# Shaping a minibinder against ribosomal protein S17

We start with a 69-residue helical minibinder set against 30S ribosomal protein S17 from Katanobacteria, a component of the small ribosomal subunit.

Target sequence: MEKKTIKGKVVSTKMKNTAVLEIAIERRHPVYGKRYTKYTRIKAENLIKAKLGDMVLAVETRPLSRSKRHLITKII

Starting design: PSLMERLRRARSDEDKVYYRIRIIYQEARRRGLSPGYMMPSAKELARRVGMSLDRFIRLFIRVVRRLNQ

In silico complex, binder last:
Amino acid sequence: MEKKTIKGKVVSTKMKNTAVLEIAIERRHPVYGKRYTKYTRIKAENLIKAKLGDMVLAVETRPLSRSKRHLITKII
Amino acid sequence: PSLMERLRRARSDEDKVYYRIRIIYQEARRRGLSPGYMMPSAKELARRVGMSLDRFIRLFIRVVRRLNQ
Repeated sequence: MEKKTIKGKVVSTKMKNTAVLEIAIERRHPVYGKRYTKYTRIKAENLIKAKLGDMVLAVETRPLSRSKRHLITKII
Repeated sequence: PSLMERLRRARSDEDKVYYRIRIIYQEARRRGLSPGYMMPSAKELARRVGMSLDRFIRLFIRVVRRLNQ
């Protein structure tokens, strides 16, 4: 099965080798059915040294730490 | 020998990934760009090397950590 690639914005690089990415997720309201956008934050391995404010592509990986399951592979 | 020749001769999957990334880094340096801006998507790069995305990701992590040292 193909692993999901996601697009996100780097909103923090304060942690060593780690960036916090802001990801837009489209959701549907469970009762009313209207679509809305939810922003969520994930931690990603920042081996390619993306900077604060960069838009990036990240791929889902096997856990790299307890809370880090994505890897930044490209800066857009 | 050149990075292209080393890539051509590479036998292990790790070496194939290593030299492809080294070539991207070299070209980025020549253009004055950070390598991250010249990286193909992980899916594209895995396809170019001829391996699954999962295997490529594992090797990518190992290779880039090595290059960062």

The binder's fourth helix lays Ile57, Phe60, Ile61 and Val64 across a largely hydrophobic patch that includes the target's Leu47, Ile48, Val59 and Leu71. Around it, binder Asp54 and Arg65 form salt bridges with target Lys3 and Glu45. A binder loop carrying Gly36, Tyr37 and Met39 runs beside the target's last strand, hydrogen-bonding to Lys74 and Ile75.

Nothing here is measured: the structures are computed, and every effect on binding is a judgment drawn from how a model scores the interface. Each candidate alters the running best and is compared with it.

## 1. G36I

Binder Gly36 sits in the loop and shares a backbone hydrogen bond with target Ile75. With isoleucine there, predicted binding is much weaker, and the model cannot place the binder reliably. Isoleucine branches right beside the backbone, which may restrict a conformation this loop needs.

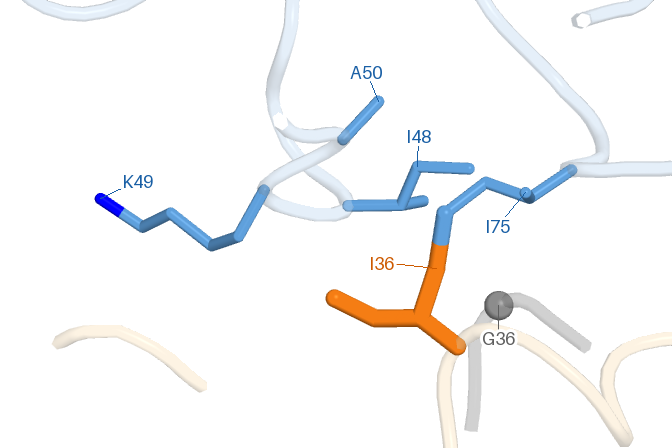
G36I beside target Ile48, Lys49, Ala50 and Ile75, with the old residue gray, the new one orange and the target blue. The close-ups each come from a single predicted structure, whose polar contacts are dashed; the description keeps to bonds found in a majority of the models.

## 2. Y37L + D54G + V64T

Binder Tyr37 hydrogen-bonds to the target's Asp54 and leans on its Ile75. The binder's own Asp54 pairs with target Lys3, and Val64 touches target Leu47. The candidate is far inferior by the score. Leu37 keeps target Ile75 and gains a backbone bond to Lys74, and Thr64 still meets target Leu47, but Gly54 only grazes target Lys3. Losing polar side-chain contacts while putting glycine in a helix could explain it.

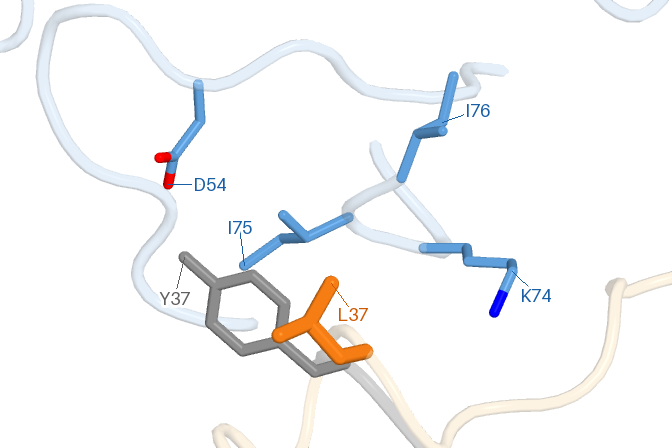
Y37L near target Asp54, Lys74, Ile75 and Ile76.

## 3. Y37V + K43V + F60L

Along with the loop tyrosine, this changes Lys43, which brushes target Glu2, and Phe60, which rests on target Ile48, Leu71 and Thr73. We get a large predicted loss and no dependable placement. Leucine may underfill the space of the phenyl ring, though any of these substitutions could be responsible.

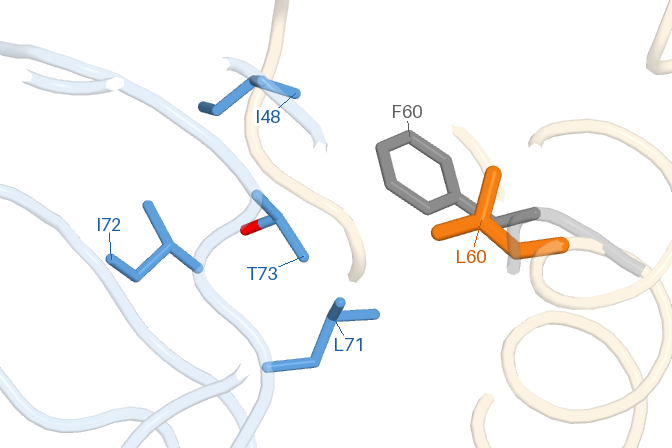
F60L laid onto the earlier design's pose, with target Ile48, Leu71, Ile72 and Thr73.

## 4. G36Y

We return to the glycine whose backbone bonds to target Ile75. This time predicted binding is stronger, and the candidate becomes the running best. Tyr36 keeps that bond and adds side-chain contact with target Ile48 and Ile75. Its neighbor Tyr37 gives up target Asp54 but gains a backbone bond to Lys74 and contact with Ile76, while binder Ile61 leaves target Leu64. The ring probably covers hydrophobic surface without crowding the backbone as isoleucine might.

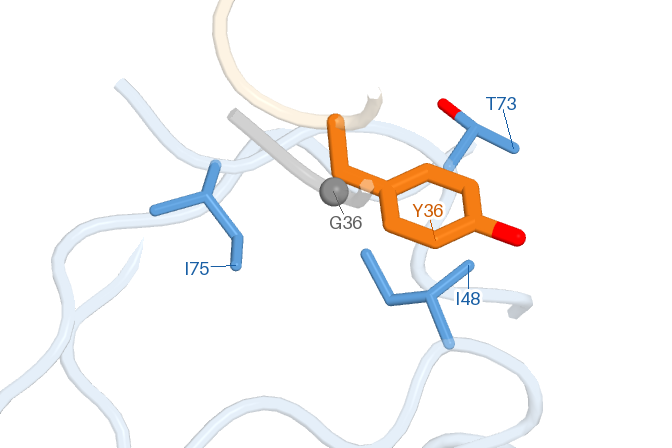
G36Y with target Ile48, Thr73 and Ile75.

## 5. Y36L + S41V + V64L

Tyr36 now lies against target Ile48 and Ile75, Ser41 skims target Leu57 and Lys74, and Val64 meets target Leu47. The modelled interaction gets much weaker, and the binder's position becomes uncertain. Removing the new ring is a plausible cause, but it is not tested alone.

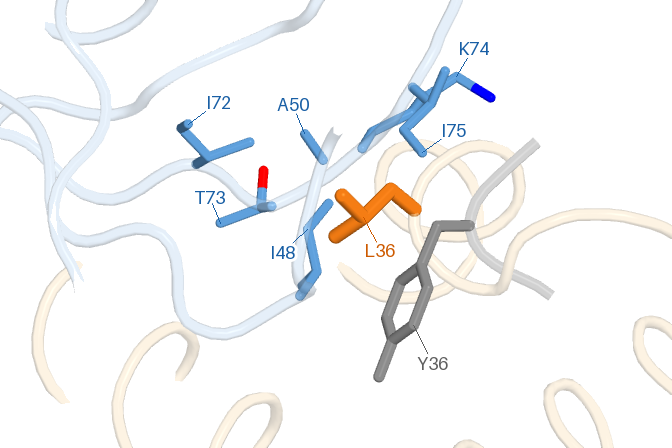
Y36L laid onto the earlier design's pose, among target Ile48, Ala50 and Ile72 through Ile75.

## 6. S41T + A42L + D54E

Ser41 is at the fringe of the interface, Ala42 in the third helix sits against target Thr73, and binder Asp54 currently pairs with target Lys4. This candidate is predicted to bind far more weakly, with no trustworthy arrangement of the two chains. All the replacements are larger, and leucine may be too much for the alanine's niche.

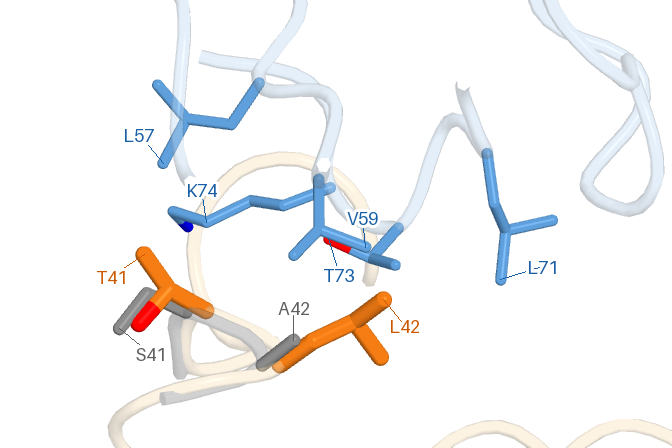
A42L and S41T laid onto the earlier design's pose, facing target Leu57, Val59, Leu71, Thr73 and Lys74.

## 7. M39F

Met39 contributes a backbone hydrogen bond to target Lys74. The result is a large predicted loss. Phe39 keeps the bond and reaches target Ile48, but the loop rearranges. Tyr36 loses its hold on target Ile75 and touches Lys49, while Tyr37 trades its bond to target Lys74 for one to Asp54. A second rigid ring near target Ile48 may be hard to accommodate.

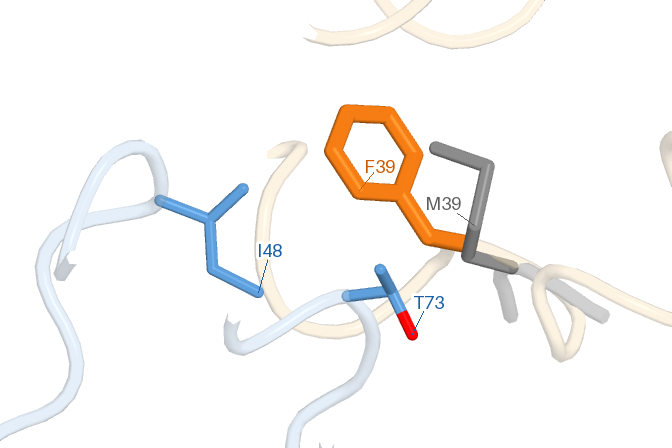
M39F beside target Ile48 and Thr73.

## 8. I57L

Ile57, on the fourth helix, nestles against target Val59 and Thr61. Its isomer leucine is far inferior by the score. Leu57 retains target Val59 but loses Thr61, and binder Leu53 picks up target Lys3. Since size and hydrophobicity hardly change, the likely issue is shape.

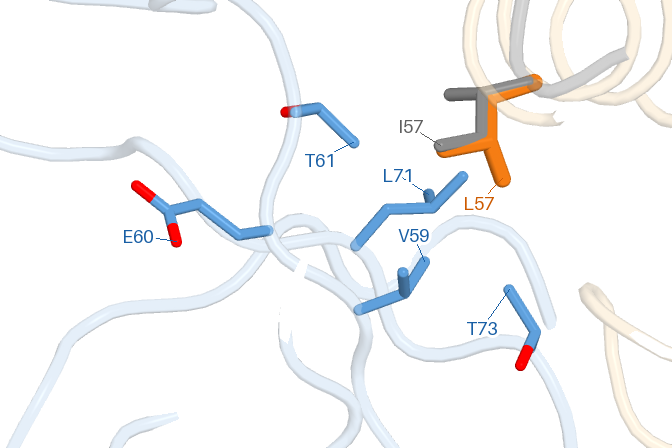
I57L with target Val59, Glu60, Thr61, Leu71 and Thr73.

## 9. Y37W

Tyr37 bonds through the backbone to target Lys74 and touches Ile75 and Ile76. Tryptophan makes predicted binding much weaker and leaves the docking unresolved. Its broad, stiff double ring may not fit beside the end of the target chain.

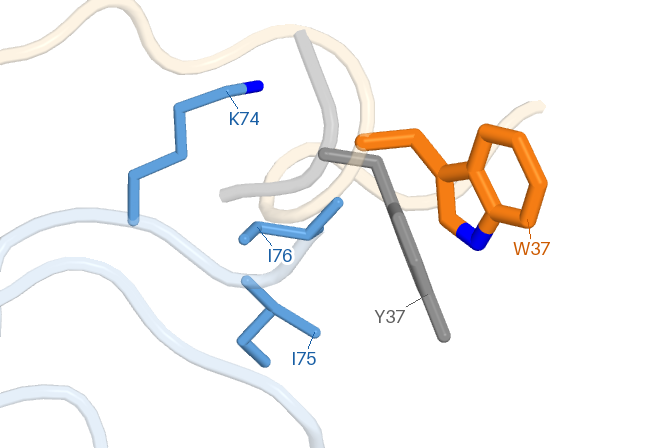
Y37W laid onto the earlier design's pose, near target Lys74, Ile75 and Ile76.

## 10. I57T

Here threonine replaces the isoleucine facing target Val59 and Thr61. The modelled interaction gets far weaker, with no convincing complex. Threonine keeps the branching but is shorter and polar. Taken with leucine, this suggests the site needs both isoleucine's shape and its nonpolar bulk.

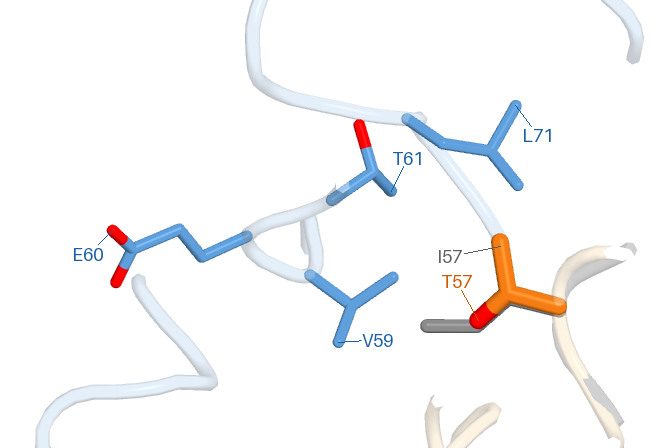
I57T laid onto the earlier design's pose, with target Val59, Glu60, Thr61 and Leu71.

## 11. F60M

In the running best, Phe60 spans target Leu47, Ile48, Leu71 and Thr73. With methionine, the binder is predicted to bind much more weakly and finds no reliable position. A flexible chain probably cannot replace a flat ring that bridges the target's loop and strand.

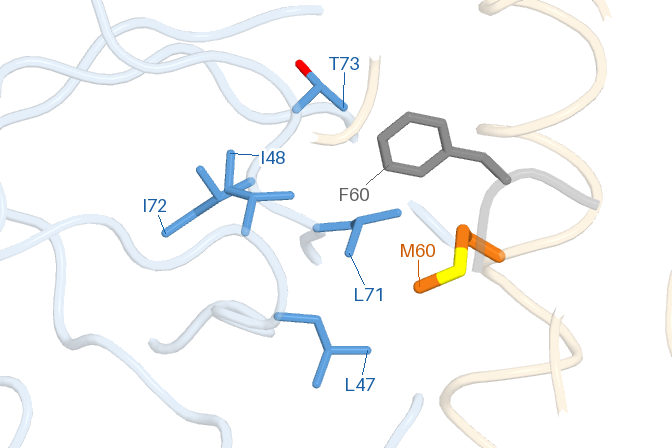
F60M among target Leu47, Ile48, Leu71, Ile72 and Thr73.

## 12. M38V + A42S + I57N

Met38 lightly touches target Lys74, Ala42 meets target Thr73, and Ile57 contacts target Val59 and Thr61. Predicted binding drops sharply, and the model is unsure where the binder belongs. Polar asparagine against a valine fits our picture of position 57, although the other substitutions may contribute.

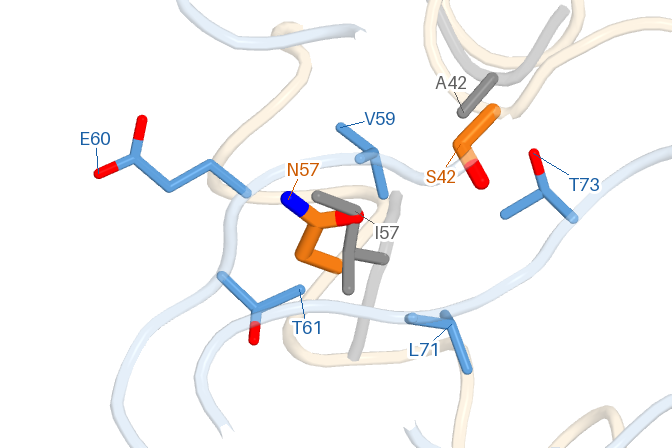
I57N and A42S laid onto the earlier design's pose, with target Val59, Glu60, Thr61, Leu71 and Thr73.

## 13. L53I + I61M + R65W

These all lie on the fourth helix: Leu53 against target Lys4, Ile61 against target Leu47 and Leu71, and Arg65 against target Leu47. The outcome is a large predicted loss, without a credible docking. Reshaping both neighbors of target Leu47 may spoil the fit, and tryptophan cannot offer a charge to nearby target Glu45.

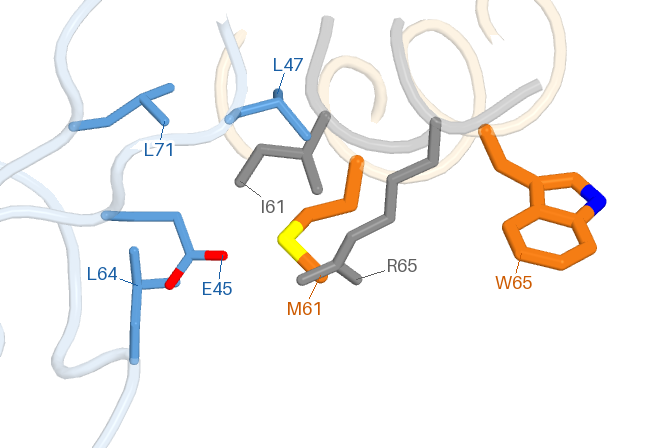
I61M and R65W laid onto the earlier design's pose, beside target Glu45, Leu47, Leu64 and Leu71.

## 14. Y36W + Y37M + I61Y

The loop tyrosines both touch target Ile75, and Ile61 rests on target Leu47 and Leu71. The modelled interaction gets much weaker. Trp36 preserves its predecessor's contacts, Met37 loses target Ile76, and Tyr61 extends to target Glu45 and Leu64. The binder shifts, however, pulling Ile57 off target Thr61 and Phe60 off target Ile48. Extra bulk at 61 may be levering the helix out of place.

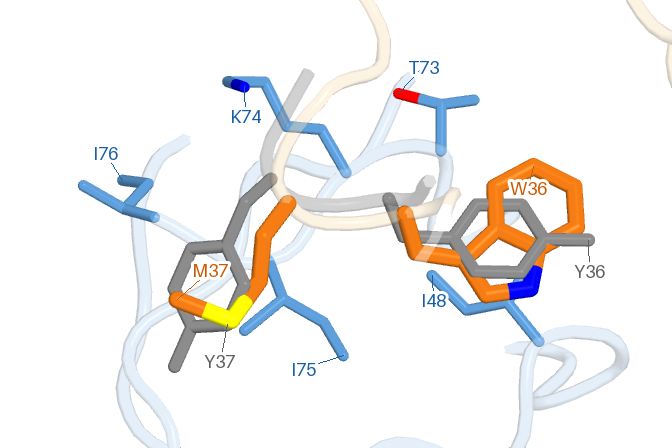
Y36W and Y37M with target Ile48, Thr73, Lys74, Ile75 and Ile76.

## 15. A42I + I57S + V64W

Ala42 faces target Thr73, Ile57 faces target Val59 and Thr61, and Val64 faces target Leu47. The candidate is far inferior by the score, and its placement is unreliable. Serine may leave a hole while isoleucine and tryptophan crowd their sites, but we cannot separate those effects.

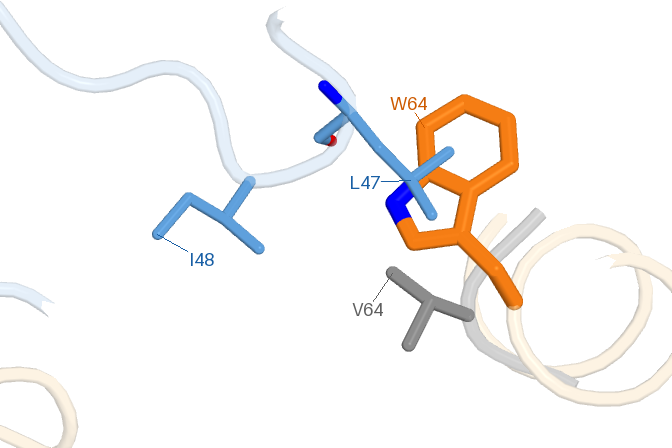
V64W laid onto the earlier design's pose, next to target Leu47 and Ile48.

## 16. Y25R + Y37R + L53M

Tyr25, in the second helix, has no lasting contact with the target. Tyr37 lies along target Lys74 through Ile76, and Leu53 touches target Lys4. The candidate is predicted to bind more tightly and becomes the running best.

Arg37 forms a salt bridge with target Asp54 and a hydrogen bond to the backbone of Ile76, while keeping Lys74 and Ile75. Arg25 stays clear of the target, and Met53 only brushes target Val59. The new charge pair is an attractive explanation, though Y37R is never tested alone.

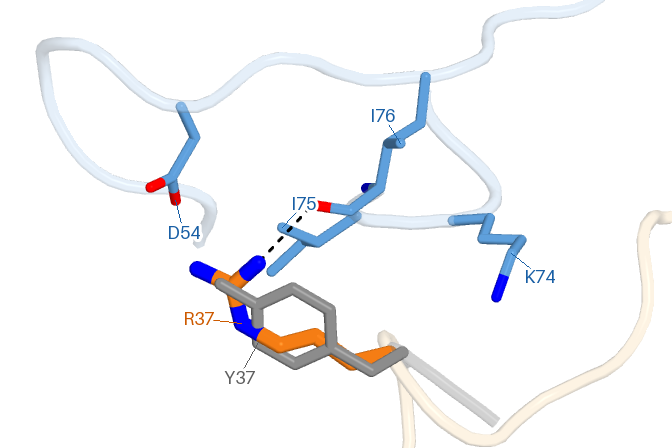
Y37R with target Asp54, Lys74, Ile75 and Ile76.

## 17. K43Q

Lys43, on the third helix, makes glancing contact with target Glu2. Predicted binding is essentially unchanged, so the running best stands. Gln43 has no persistent partner on the target, and the lysine's charge apparently contributes little.

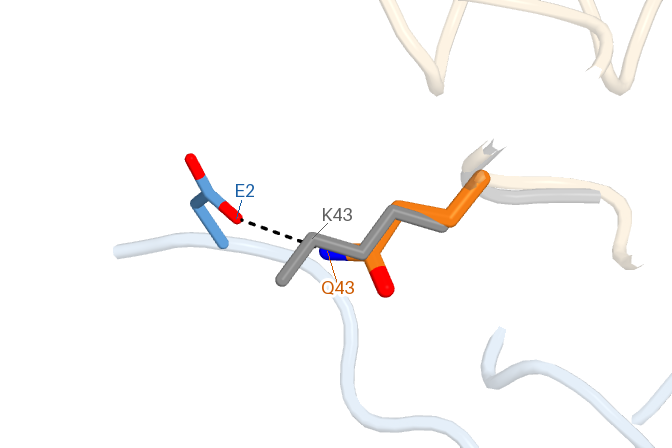
K43Q near target Glu2.

## 18. Y36E + F60Y + I61L

Tyr36 covers target Ile48 and Ile75, Phe60 covers target Ile48, Leu71 and Thr73, and Ile61 meets target Leu47 and Leu71. We see a large predicted loss. Glu36 keeps the same partners but brings a charge to nonpolar surface. Tyr60 gains a hydrogen bond to the backbone of target Thr73 yet loses Ile48, and Leu61 loses target Leu47. The new bond probably cannot repay the poorer hydrophobic fit.

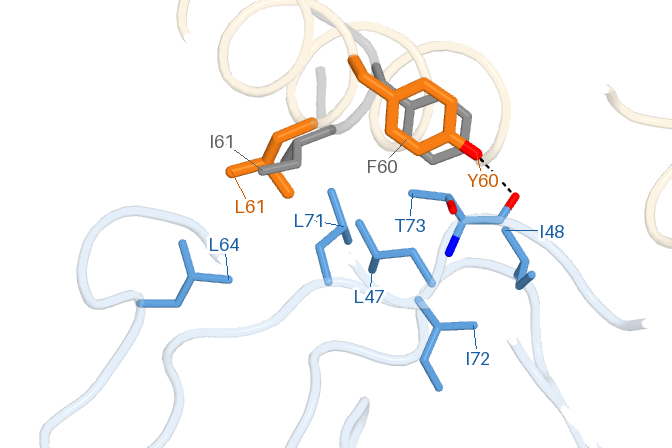
F60Y and I61L among target Leu47, Ile48, Leu64, Leu71, Ile72 and Thr73.

## 19. D15E + M39L + K43Q

Asp15, in the second helix, does not steadily touch the target. Met39 bonds through the backbone to target Lys74, and Lys43 grazes target Glu2. The modelled interaction gets stronger, making this the running best.

Leu39 keeps the bond and adds contact with target Ile48, while Ile57 gains target Leu71. Glu15 and Gln43 make no lasting contact. Since K43Q alone is neutral, M39L is the likeliest contributor, though it is not isolated. Tyr36 lets go of target Ile75 and Arg37 loses its bond to target Lys74, much as the loop did with Phe39. Those contacts therefore do not explain the opposite outcomes; leucine may simply fit better.

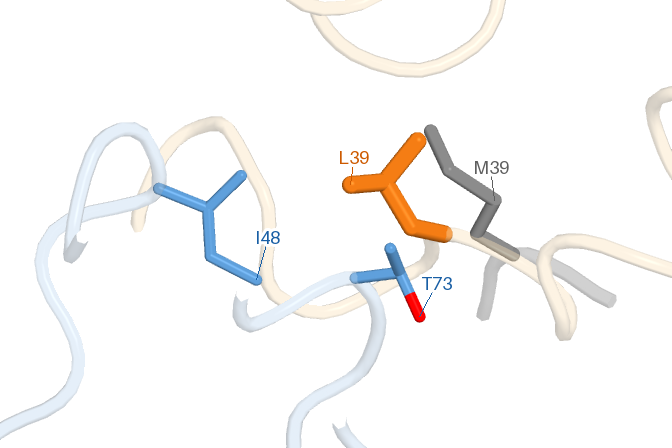
M39L beside target Ile48 and Thr73.

## What this target wants

Candidate 19 is the best overall, carrying D15E + Y25R + G36Y + Y37R + M39L + K43Q + L53M. It is far superior to the start by the score, and its interface is predicted with confidence.

Final design: PSLMERLRRARSDEEKVYYRIRIIRQEARRRGLSPYRMLPSAQELARRVGMSMDRFIRLFIRVVRRLNQ

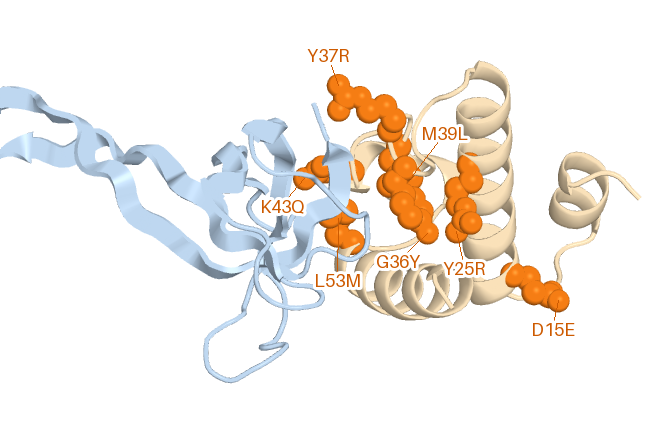
The final complex, with the target pale blue, the binder pale orange and side chains that differ from the start as orange spheres.

The predictions favor keeping the fourth helix's hydrophobic face: Ile57 on target Val59 and Leu71, Phe60 on target Ile48 and Leu71, Ile61 on target Leu47 and Leu71, and Val64 on target Leu47. The evidence is clearest at 57 and 60, where even conservative single substitutions bring large predicted losses. Around this core, the best model keeps a small Ala42 against target Thr73, salt bridges from binder Asp54 and Arg65 to target Lys3 and Glu45, and a hydrogen bond from Asn68 to the backbone of target Leu47.

The room for predicted gains seems to lie in the binder's loop. The models favor tyrosine at 36 and, less certainly, leucine at 39, both against target Ile48, with the backbone bond from 39 to target Lys74 intact. Arginine at 37 can reach target Asp54, although it is not among the final model's main contacts.

They disfavor isoleucine at 36, tryptophan at 37, phenylalanine at 39, and polar or reshaped side chains in the core. Combined substitutions also caution against extra bulk at 42, 61 and 64. In these predictions, a side chain has to match the shape of its site, and being hydrophobic is not enough.